# Substitutions in a minibinder against a Catenulispora integrase

The binder covered a mostly helical surface of an integrase from Catenulispora, where acidic side chains lay beside methionines and an adjoining loop. The starting design, a 93-residue minibinder, met this surface with two helices.

Target sequence: MSAPGTGAPDTPPTGSTAADLIAFWDWAQATGQVRHDTGRANKLACHRILSTRPQWQSLDARALDPEALIDAFMMANTDVLAIGTIDNYASTFRKALGLFRDYLADPDGWTPLRPRHRKRPRRPIHGAERTPGHLQILLAEGRTAELIYPADLTSADAAAAIHTLRKVLPTLPGINATGETS

Starting binder sequence: SPLQTIELPFTAAGKKGIVTVRAPESADGAEIAQSLENWKPVFENLARKILLGIDPEDAKKKLMGVLSHLVKRFKLESIRLAAAEYVFEVRGN

Structure prediction before any mutation:
Amino acid sequence: MSAPGTGAPDTPPTGSTAADLIAFWDWAQATGQVRHDTGRANKLACHRILSTRPQWQSLDARALDPEALIDAFMMANTDVLAIGTIDNYASTFRKALGLFRDYLADPDGWTPLRPRHRKRPRRPIHGAERTPGHLQILLAEGRTAELIYPADLTSADAAAAIHTLRKVLPTLPGINATGETS
Amino acid sequence: SPLQTIELPFTAAGKKGIVTVRAPESADGAEIAQSLENWKPVFENLARKILLGIDPEDAKKKLMGVLSHLVKRFKLESIRLAAAEYVFEVRGN
Repeated sequence: MSAPGTGAPDTPPTGSTAADLIAFWDWAQATGQVRHDTGRANKLACHRILSTRPQWQSLDARALDPEALIDAFMMANTDVLAIGTIDNYASTFRKALGLFRDYLADPDGWTPLRPRHRKRPRRPIHGAERTPGHLQILLAEGRTAELIYPADLTSADAAAAIHTLRKVLPTLPGINATGETS
Repeated sequence: SPLQTIELPFTAAGKKGIVTVRAPESADGAEIAQSLENWKPVFENLARKILLGIDPEDAKKKLMGVLSHLVKRFKLESIRLAAAEYVFEVRGN
């Protein structure tokens, strides 16, 4: 009935509340269903994001809107956490909640670890980082230029882009190497 | 496909700004507009930091992160924040 006070239960939870979601990851970690670091990270992300709501432990995990909870979490933490940290918590929470919901749907068939061919939607680890970036470049007389670049730009990509820009910019119409004004 | 446009004017560092959302007409435009209003203080603070040069690269990363989140949350076609000479845009898939 009662688990040891260390949070290492022998059986999975039977309920579907957010408290049960937390207990589920304690169970998964304690029984080797996942690596220790994975279970700890899943529990922490769930706790950080769920605790944006009052009385969150009693919320039905099947009815949660994860994007609304992540919205509240980001809004509260934008000033105090790095964006990469926020994105990592959000990504981890989505996965941890999804796996718990899979468990609730089929407890006997559930597994957190599959052969290397997982059946889940393909998503980047940092979904917010896949959007293009925008760089504003200040020019003389308050004019600007804008560079739009992929969120996943590598240093090799950057070097190639610099090489191309060096070759192309002097050949653009209207470029004046002497600073002549129009 | 037909789109709706939702705008949120704001002010940061004494400059006018605007957030512009393009969403499918099937989307709940009132819900999106309310969410933008709730985010307004964050948009204002991040734009202020960018305009005043207060750790502006960090503020730009955070702004792109917030815009990307909203695109994903509401399945937007795009979201764009413009303030003075700066424009930030995220498009949906």

All structures and binding outcomes here were predicted by computer from a model's assessment of the interface, and none was measured.

On binder helix 1, Asn38 and Trp39 lay against target Met75, with Trp39 also contacting Asp71 and Met74. Further along, binder Leu46 rested on target Thr78, while Asn45 and Lys49 engaged target Asp79. On helix 2, binder Lys62 met target Thr78, and His69 and Arg73 converged on target Asp71. Each round applied substitutions to the incumbent, the best design so far, and was judged against it.

## Round 1: W39Y + N45S + E85N

Predicted affinity decreased with W39Y + N45S + E85N, and the starting design stayed. Binder Tyr39 still hydrogen-bonded to target Asp71 and touched Met75, but lacked the tryptophan's contact with Met74. Binder Ser45 only grazed target Asp79, losing the asparagine's hydrogen bond, and position 85 remained out of steady contact. The binder shifted, bringing its Val66 against target Met74, which apparently did not compensate for the smaller side chains.

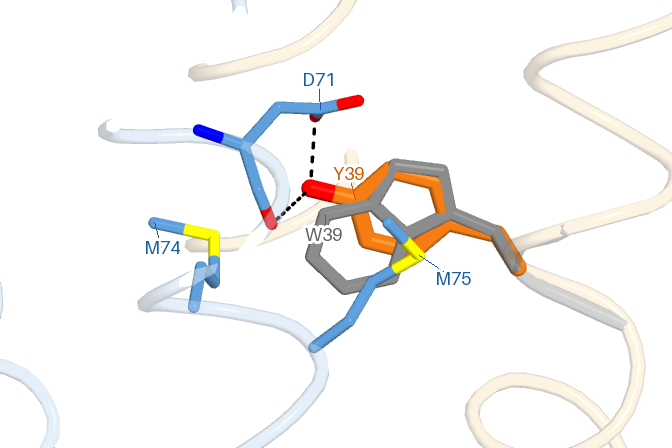
W39Y near target Asp71, Met74 and Met75, with the old binder superposed on the new pose, the old side chain gray, the new one orange and target residues blue. The close-ups each come from a single predicted structure, whose polar contacts are dashed; some don't hold up in repeat predictions, and the text doesn't count them.

## Round 2: L46Y + V66K + R73V

The calculation strongly disfavored L46Y + V66K + R73V, and the variant was dropped. It could not be placed reliably, so only the old contacts offered clues. Binder Arg73 had lain against target Glu67 and formed a salt bridge with Asp71, which valine cannot do. Binder Tyr46 and Lys66 may also have crowded target Thr78, near which the smaller originals had sat.

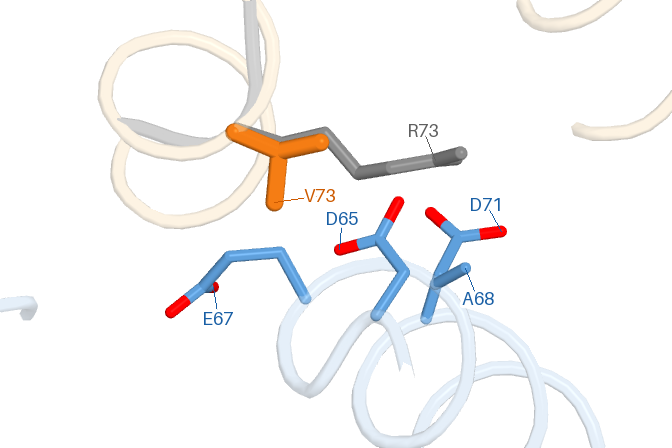
R73V, with the variant superposed on the earlier pose, beside target Asp65, Glu67, Ala68 and Asp71.

## Round 3: K61Q + E85F + Y86F

K61Q + E85F + Y86F left predicted affinity essentially unchanged and was not adopted. Binder Gln61 brushed target Ile83, as the lysine had. In a shifted pose, binder Phe85 only skimmed target Leu165, Leu169 and Leu172, and strand position 86 had no lasting contact in either form. The added hydrophobic surface probably buried too little to matter.

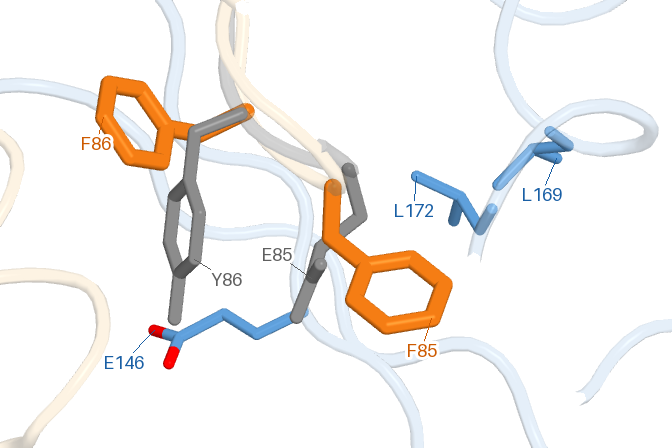
E85F and Y86F with target Glu146, Leu169 and Leu172, the old binder overlaid on the new pose.

## Round 4: S68Y + K72T

The S68Y + K72T variant was predicted to bind about as well as the incumbent, which was retained. Position 68 on binder helix 2 found no steady partner before or after. As the pose moved, binder position 72 exchanged a faint touch on target Gly127 and Ala128 for one on Glu67. Both positions appeared peripheral.

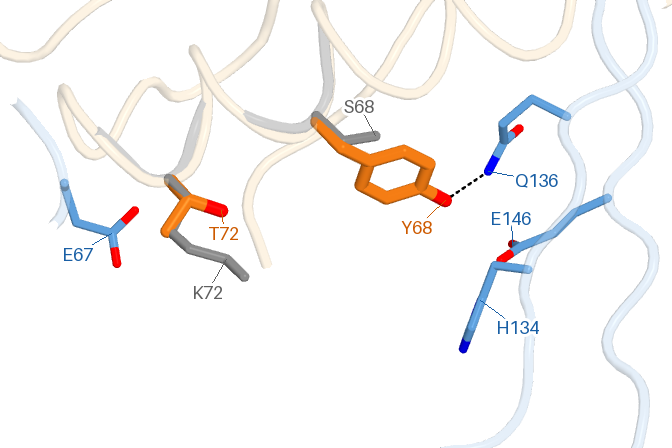
K72T and S68Y with target Glu67, His134, Gln136 and Glu146, the old binder overlaid on the new pose.

## Round 5: K62R + R73Q + E89P

K62R + R73Q + E89P was predicted to diminish binding sharply and was discarded. No dependable complex emerged. Binder Gln73 removed the charge that had paired with target Asp71, while Arg62 replaced a lysine hydrogen-bonded to the backbone of target Thr78. Binder position 89 lay outside the interface, but proline could have distorted its strand. These effects could not be separated.

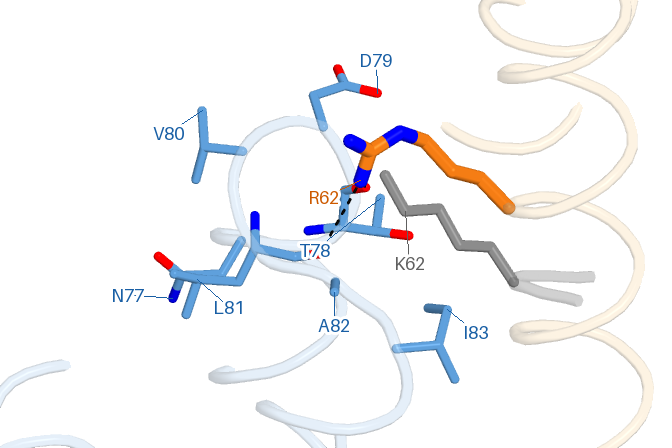
K62R beside the target stretch from Asn77 to Ile83.

## Round 6: W39H + N45K + S68T

With W39H + N45K + S68T, predicted affinity fell steeply, so the incumbent stood. The variant's placement was uncertain. Histidine at binder position 39 probably could not span target Asp71, Met74 and Met75 as the larger indole had. Binder Lys45 suited target Asp79 in charge, but might not have reproduced the asparagine's hydrogen bond. Binder Ser68 had held no steady contact to lose.

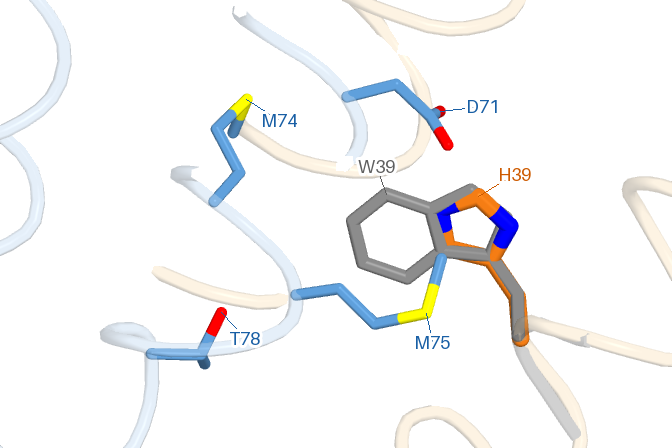
W39H, with the variant superposed on the earlier pose, near target Asp71, Met74, Met75 and Thr78.

## Round 7: K62H + K72R + R73E

The K62H + K72R + R73E variant was predicted to bind far more weakly and was set aside. It gave no trustworthy pose. Binder Glu73 would have faced the arginine's former partners, target Glu67 and Asp71, with a like charge, making repulsion plausible. Binder His62 may also have fallen short of the target Thr78 backbone, and arginine at binder position 72 did not rescue the combination.

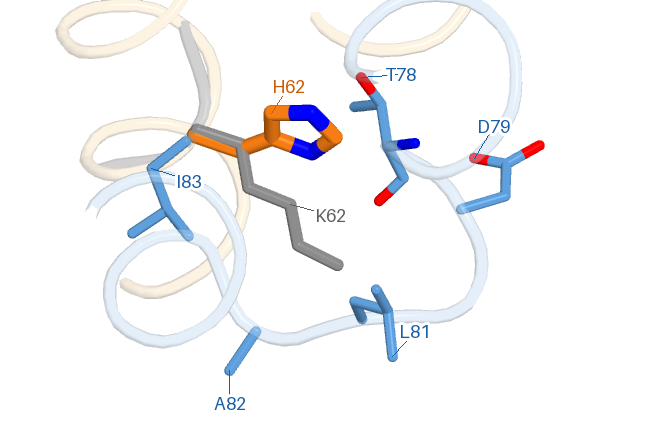
K62H, with the variant superposed on the earlier pose, near target Thr78, Asp79, Leu81, Ala82 and Ile83.

## Round 8: V42A + E85D + F88N

V42A + E85D + F88N was disfavored by the calculation and not kept. Binder Val42 had lightly touched target Met75 and Thr78, whereas alanine grazed only Thr78. The binder moved, and its Lys62 gained a hydrogen bond to the backbone of target Leu81, but target Asp71 lost its hydrogen bond from binder Trp39 and its packing with His69. Binder positions 85 and 88 made no steady contact, although removing a strand phenylalanine might have affected the fold.

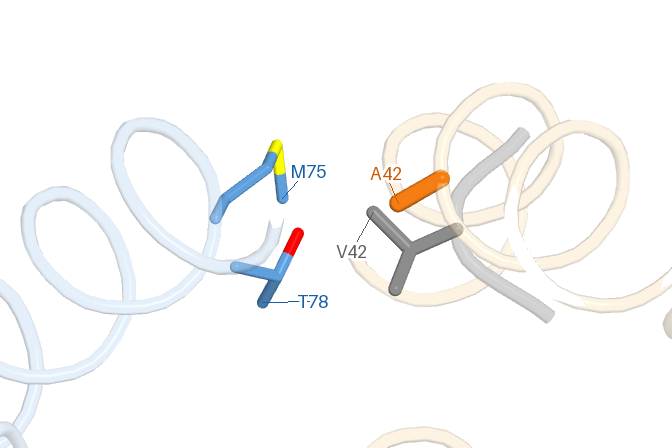
V42A beside target Met75 and Thr78.

## Round 9: R73D + E85V

R73D + E85V greatly decreased predicted affinity, leaving the starting design in place. No reliable binding mode was found. Since binder Glu85 had no steady partner, the likelier cause was Asp73, which put a carboxylate where arginine had paired with target Asp71.

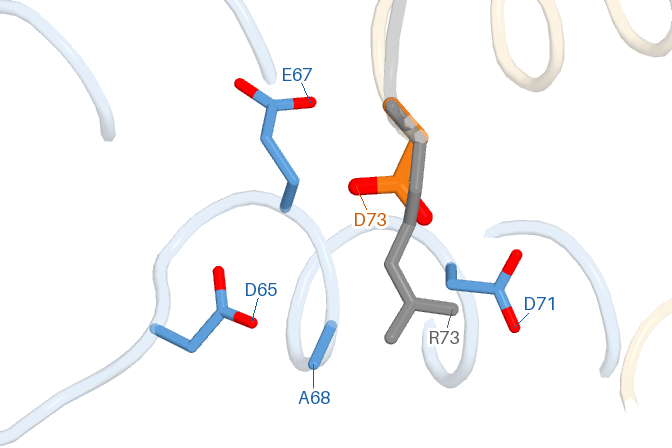
R73D, with the variant superposed on the earlier pose, near target Asp65, Glu67, Ala68 and Asp71.

## Round 10: W39H + V42Q + G65V

Much weaker binding was predicted for W39H + V42Q + G65V, which was rejected. Its pose was unresolved. Binder His39 offered less surface to target Met74 and Met75, and Gln42 put a polar group near Met75. On helix 2, branched Val65 might have fitted poorly where glycine had skimmed target Met74 and Ile83.

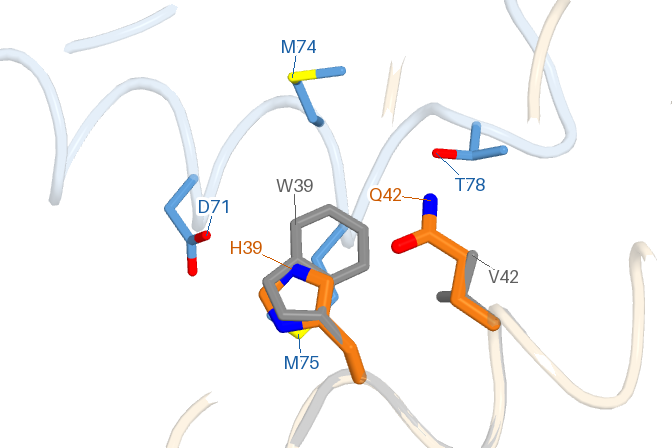
W39H and V42Q, with the variant superposed on the earlier pose, near target Asp71, Met74, Met75 and Thr78.

## Round 11: Q34E + N38D

Predicted affinity increased with Q34E + N38D, and this variant became the incumbent. On binder helix 1, Asp38 rested against target Met75 as asparagine had, and position 34 still lacked a steady partner. The pose shifted, and binder Trp39 lost its hydrogen bond to target Asp71. The contacts did not explain the gain.

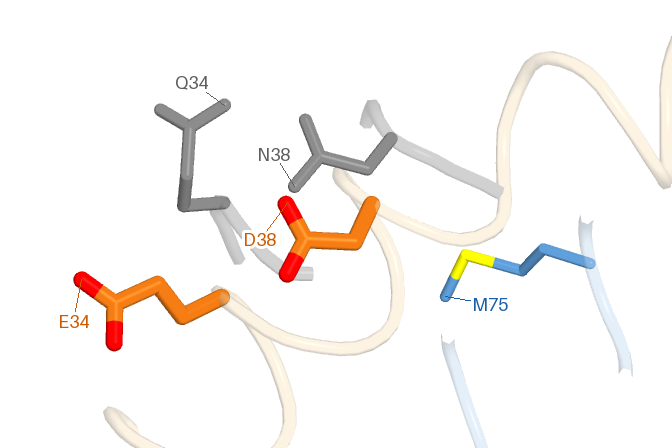
N38D and Q34E with target Met75.

## Round 12: V42R + L46Y + R73Y

V42R + L46Y + R73Y was heavily disfavored by the calculation, and the new incumbent held. The variant had no convincing placement. Binder Tyr73 could not preserve the salt bridge to target Asp71, while Arg42 and Tyr46 may have been too bulky where valine and leucine had fitted against target Met75 and Thr78.

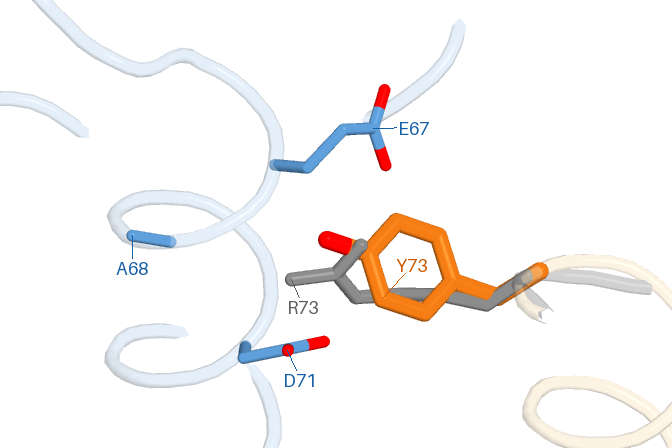
R73Y, with the variant superposed on the earlier pose, near target Glu67, Ala68 and Asp71.

## Round 13: L46K + G65R

L46K + G65R was predicted to diminish binding and was not carried forward. Binder Lys46 traded leucine's packing on target Thr78 for a salt bridge with Asp79. Binder Arg65, replacing a glycine in only faint contact, lay against target Ile83 and paired with Asp87. The new salt bridges may not have repaid the lost packing and the cost of stripping water from charged groups.

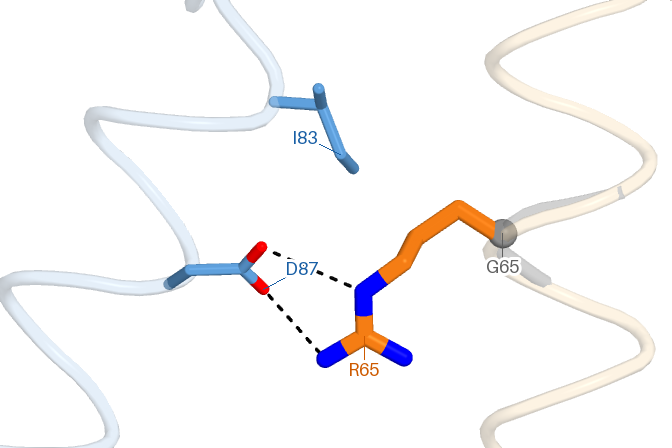
G65R with target Ile83 and Asp87, the old binder overlaid on the new pose.

## Round 14: D55N + H69R + F74Y

The D55N + H69R + F74Y variant was predicted to bind more tightly and replaced the incumbent. Binder His69 had hydrogen-bonded to target Asp71 and touched Met74. Arginine there formed salt bridges with target Glu67 and Asp71, hydrogen-bonded to the Glu67 backbone and lay along Ile70, though close to the like charge of target Arg94. Binder Tyr74 only brushed target Asp71, binder Asn55 stayed out of contact, and binder Val66 gained packing on target Met74. A long cation reaching the acidic patch was a plausible explanation, but H69R was never tested alone.

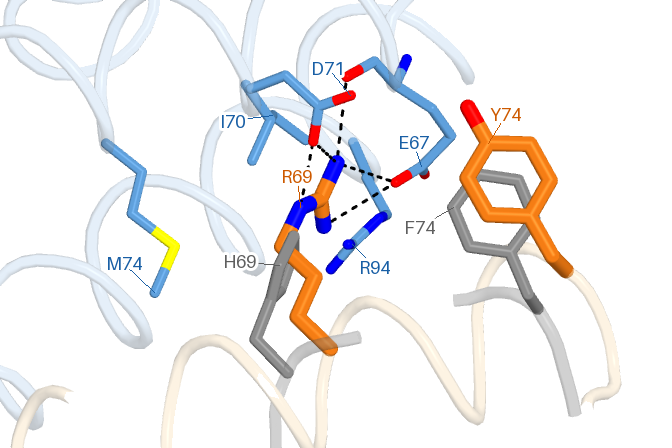
H69R and F74Y with target Glu67, Ile70, Asp71, Met74 and Arg94.

## Round 15: K61I + G65A + S68K

K61I + G65A + S68K was predicted to boost binding, and all three substitutions were kept. Binder Ala65 settled against target Ile83, which glycine had merely grazed, and Ile61 newly brushed the same residue. Binder Lys68 had no steady partner. Binder Arg73 gained a hydrogen bond to the backbone of target Glu67 while losing its packing on Asp71. Modest nonpolar additions around target Ile83 may have helped, though no substitution was isolated.

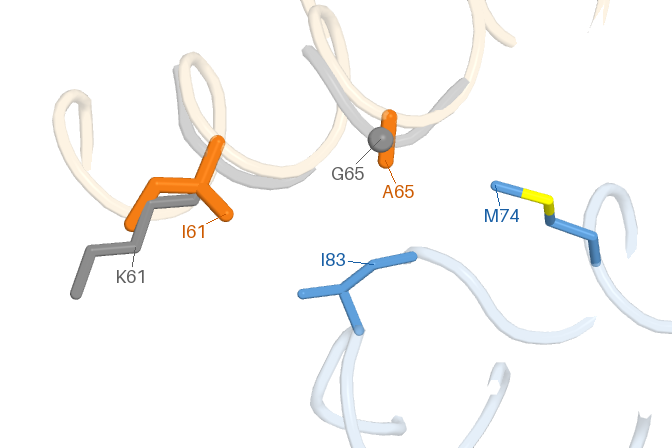
G65A and K61I with target Met74 and Ile83.

## Round 16: D38I + R73N

D38I + R73N brought a large decrease in predicted affinity, and the incumbent remained. Binder Ile38 preserved the contact with target Met75. Binder Asn73, however, only skimmed target Glu67 and Asp71, losing the arginine's salt bridges to Asp65 and Asp71 and its hydrogen bond to the Glu67 backbone. That loss probably outweighed new packing in the shifted pose, of binder Lys62 on target Ala82 and binder Arg69 on target Met74.

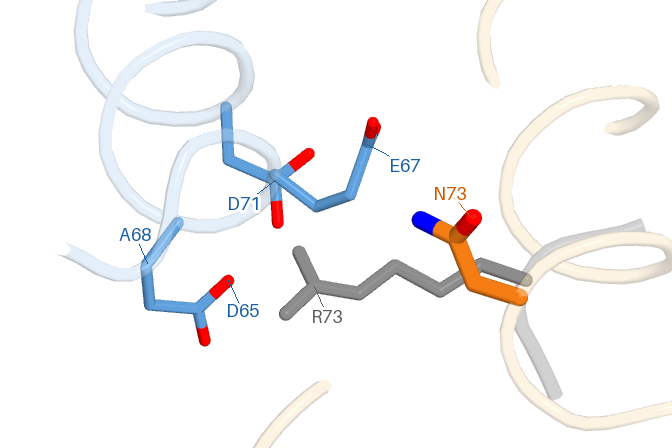
R73N beside target Asp65, Glu67, Ala68 and Asp71.

## The final design

The best design came from round 15 and carried Q34E + N38D + D55N + K61I + G65A + S68K + H69R + F74Y. It was predicted to bind far more tightly than the start, with a confidently modelled interface.

Final binder sequence: SPLQTIELPFTAAGKKGIVTVRAPESADGAEIAESLEDWKPVFENLARKILLGINPEDAKIKLMAVLKRLVKRYKLESIRLAAAEYVFEVRGN

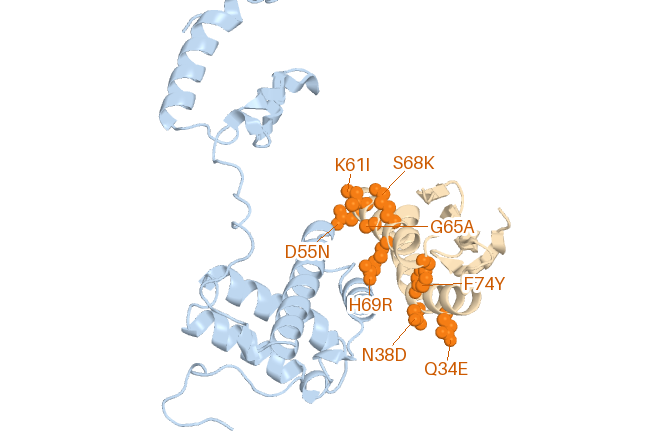
The final complex, with the target pale blue, the binder pale orange and side chains that differ from the start as orange spheres.

## What the predictions favored

The predictions favored arginines at binder positions 69 and 73, facing the acidic patch of target Asp65, Glu67 and Asp71. Every variant that replaced Arg73 fared far worse, whether the replacement was acidic, polar, aliphatic or aromatic, although each carried other substitutions.

Over target Met74 and Met75, the preferred binder kept the broad ring of Trp39, with Asp38 and compact Val42 also against Met75. Beside target Ile83, it had a small alanine at position 65. At the target loop it used polar donors: binder Asn45 and Lys49 for Asp79, and binder Lys62 for the backbone of Thr78 and Leu81.

Judged from combined substitutions, the binder changes to avoid were loss of Arg73, smaller rings at 39, valine or arginine at 65, and the replacements tried for Val42, Asn45, Leu46 and Lys62. Extra salt bridges did not guarantee higher predicted affinity: the calculation favored positive charge aimed at the acidic patch with the neighboring nonpolar packing intact.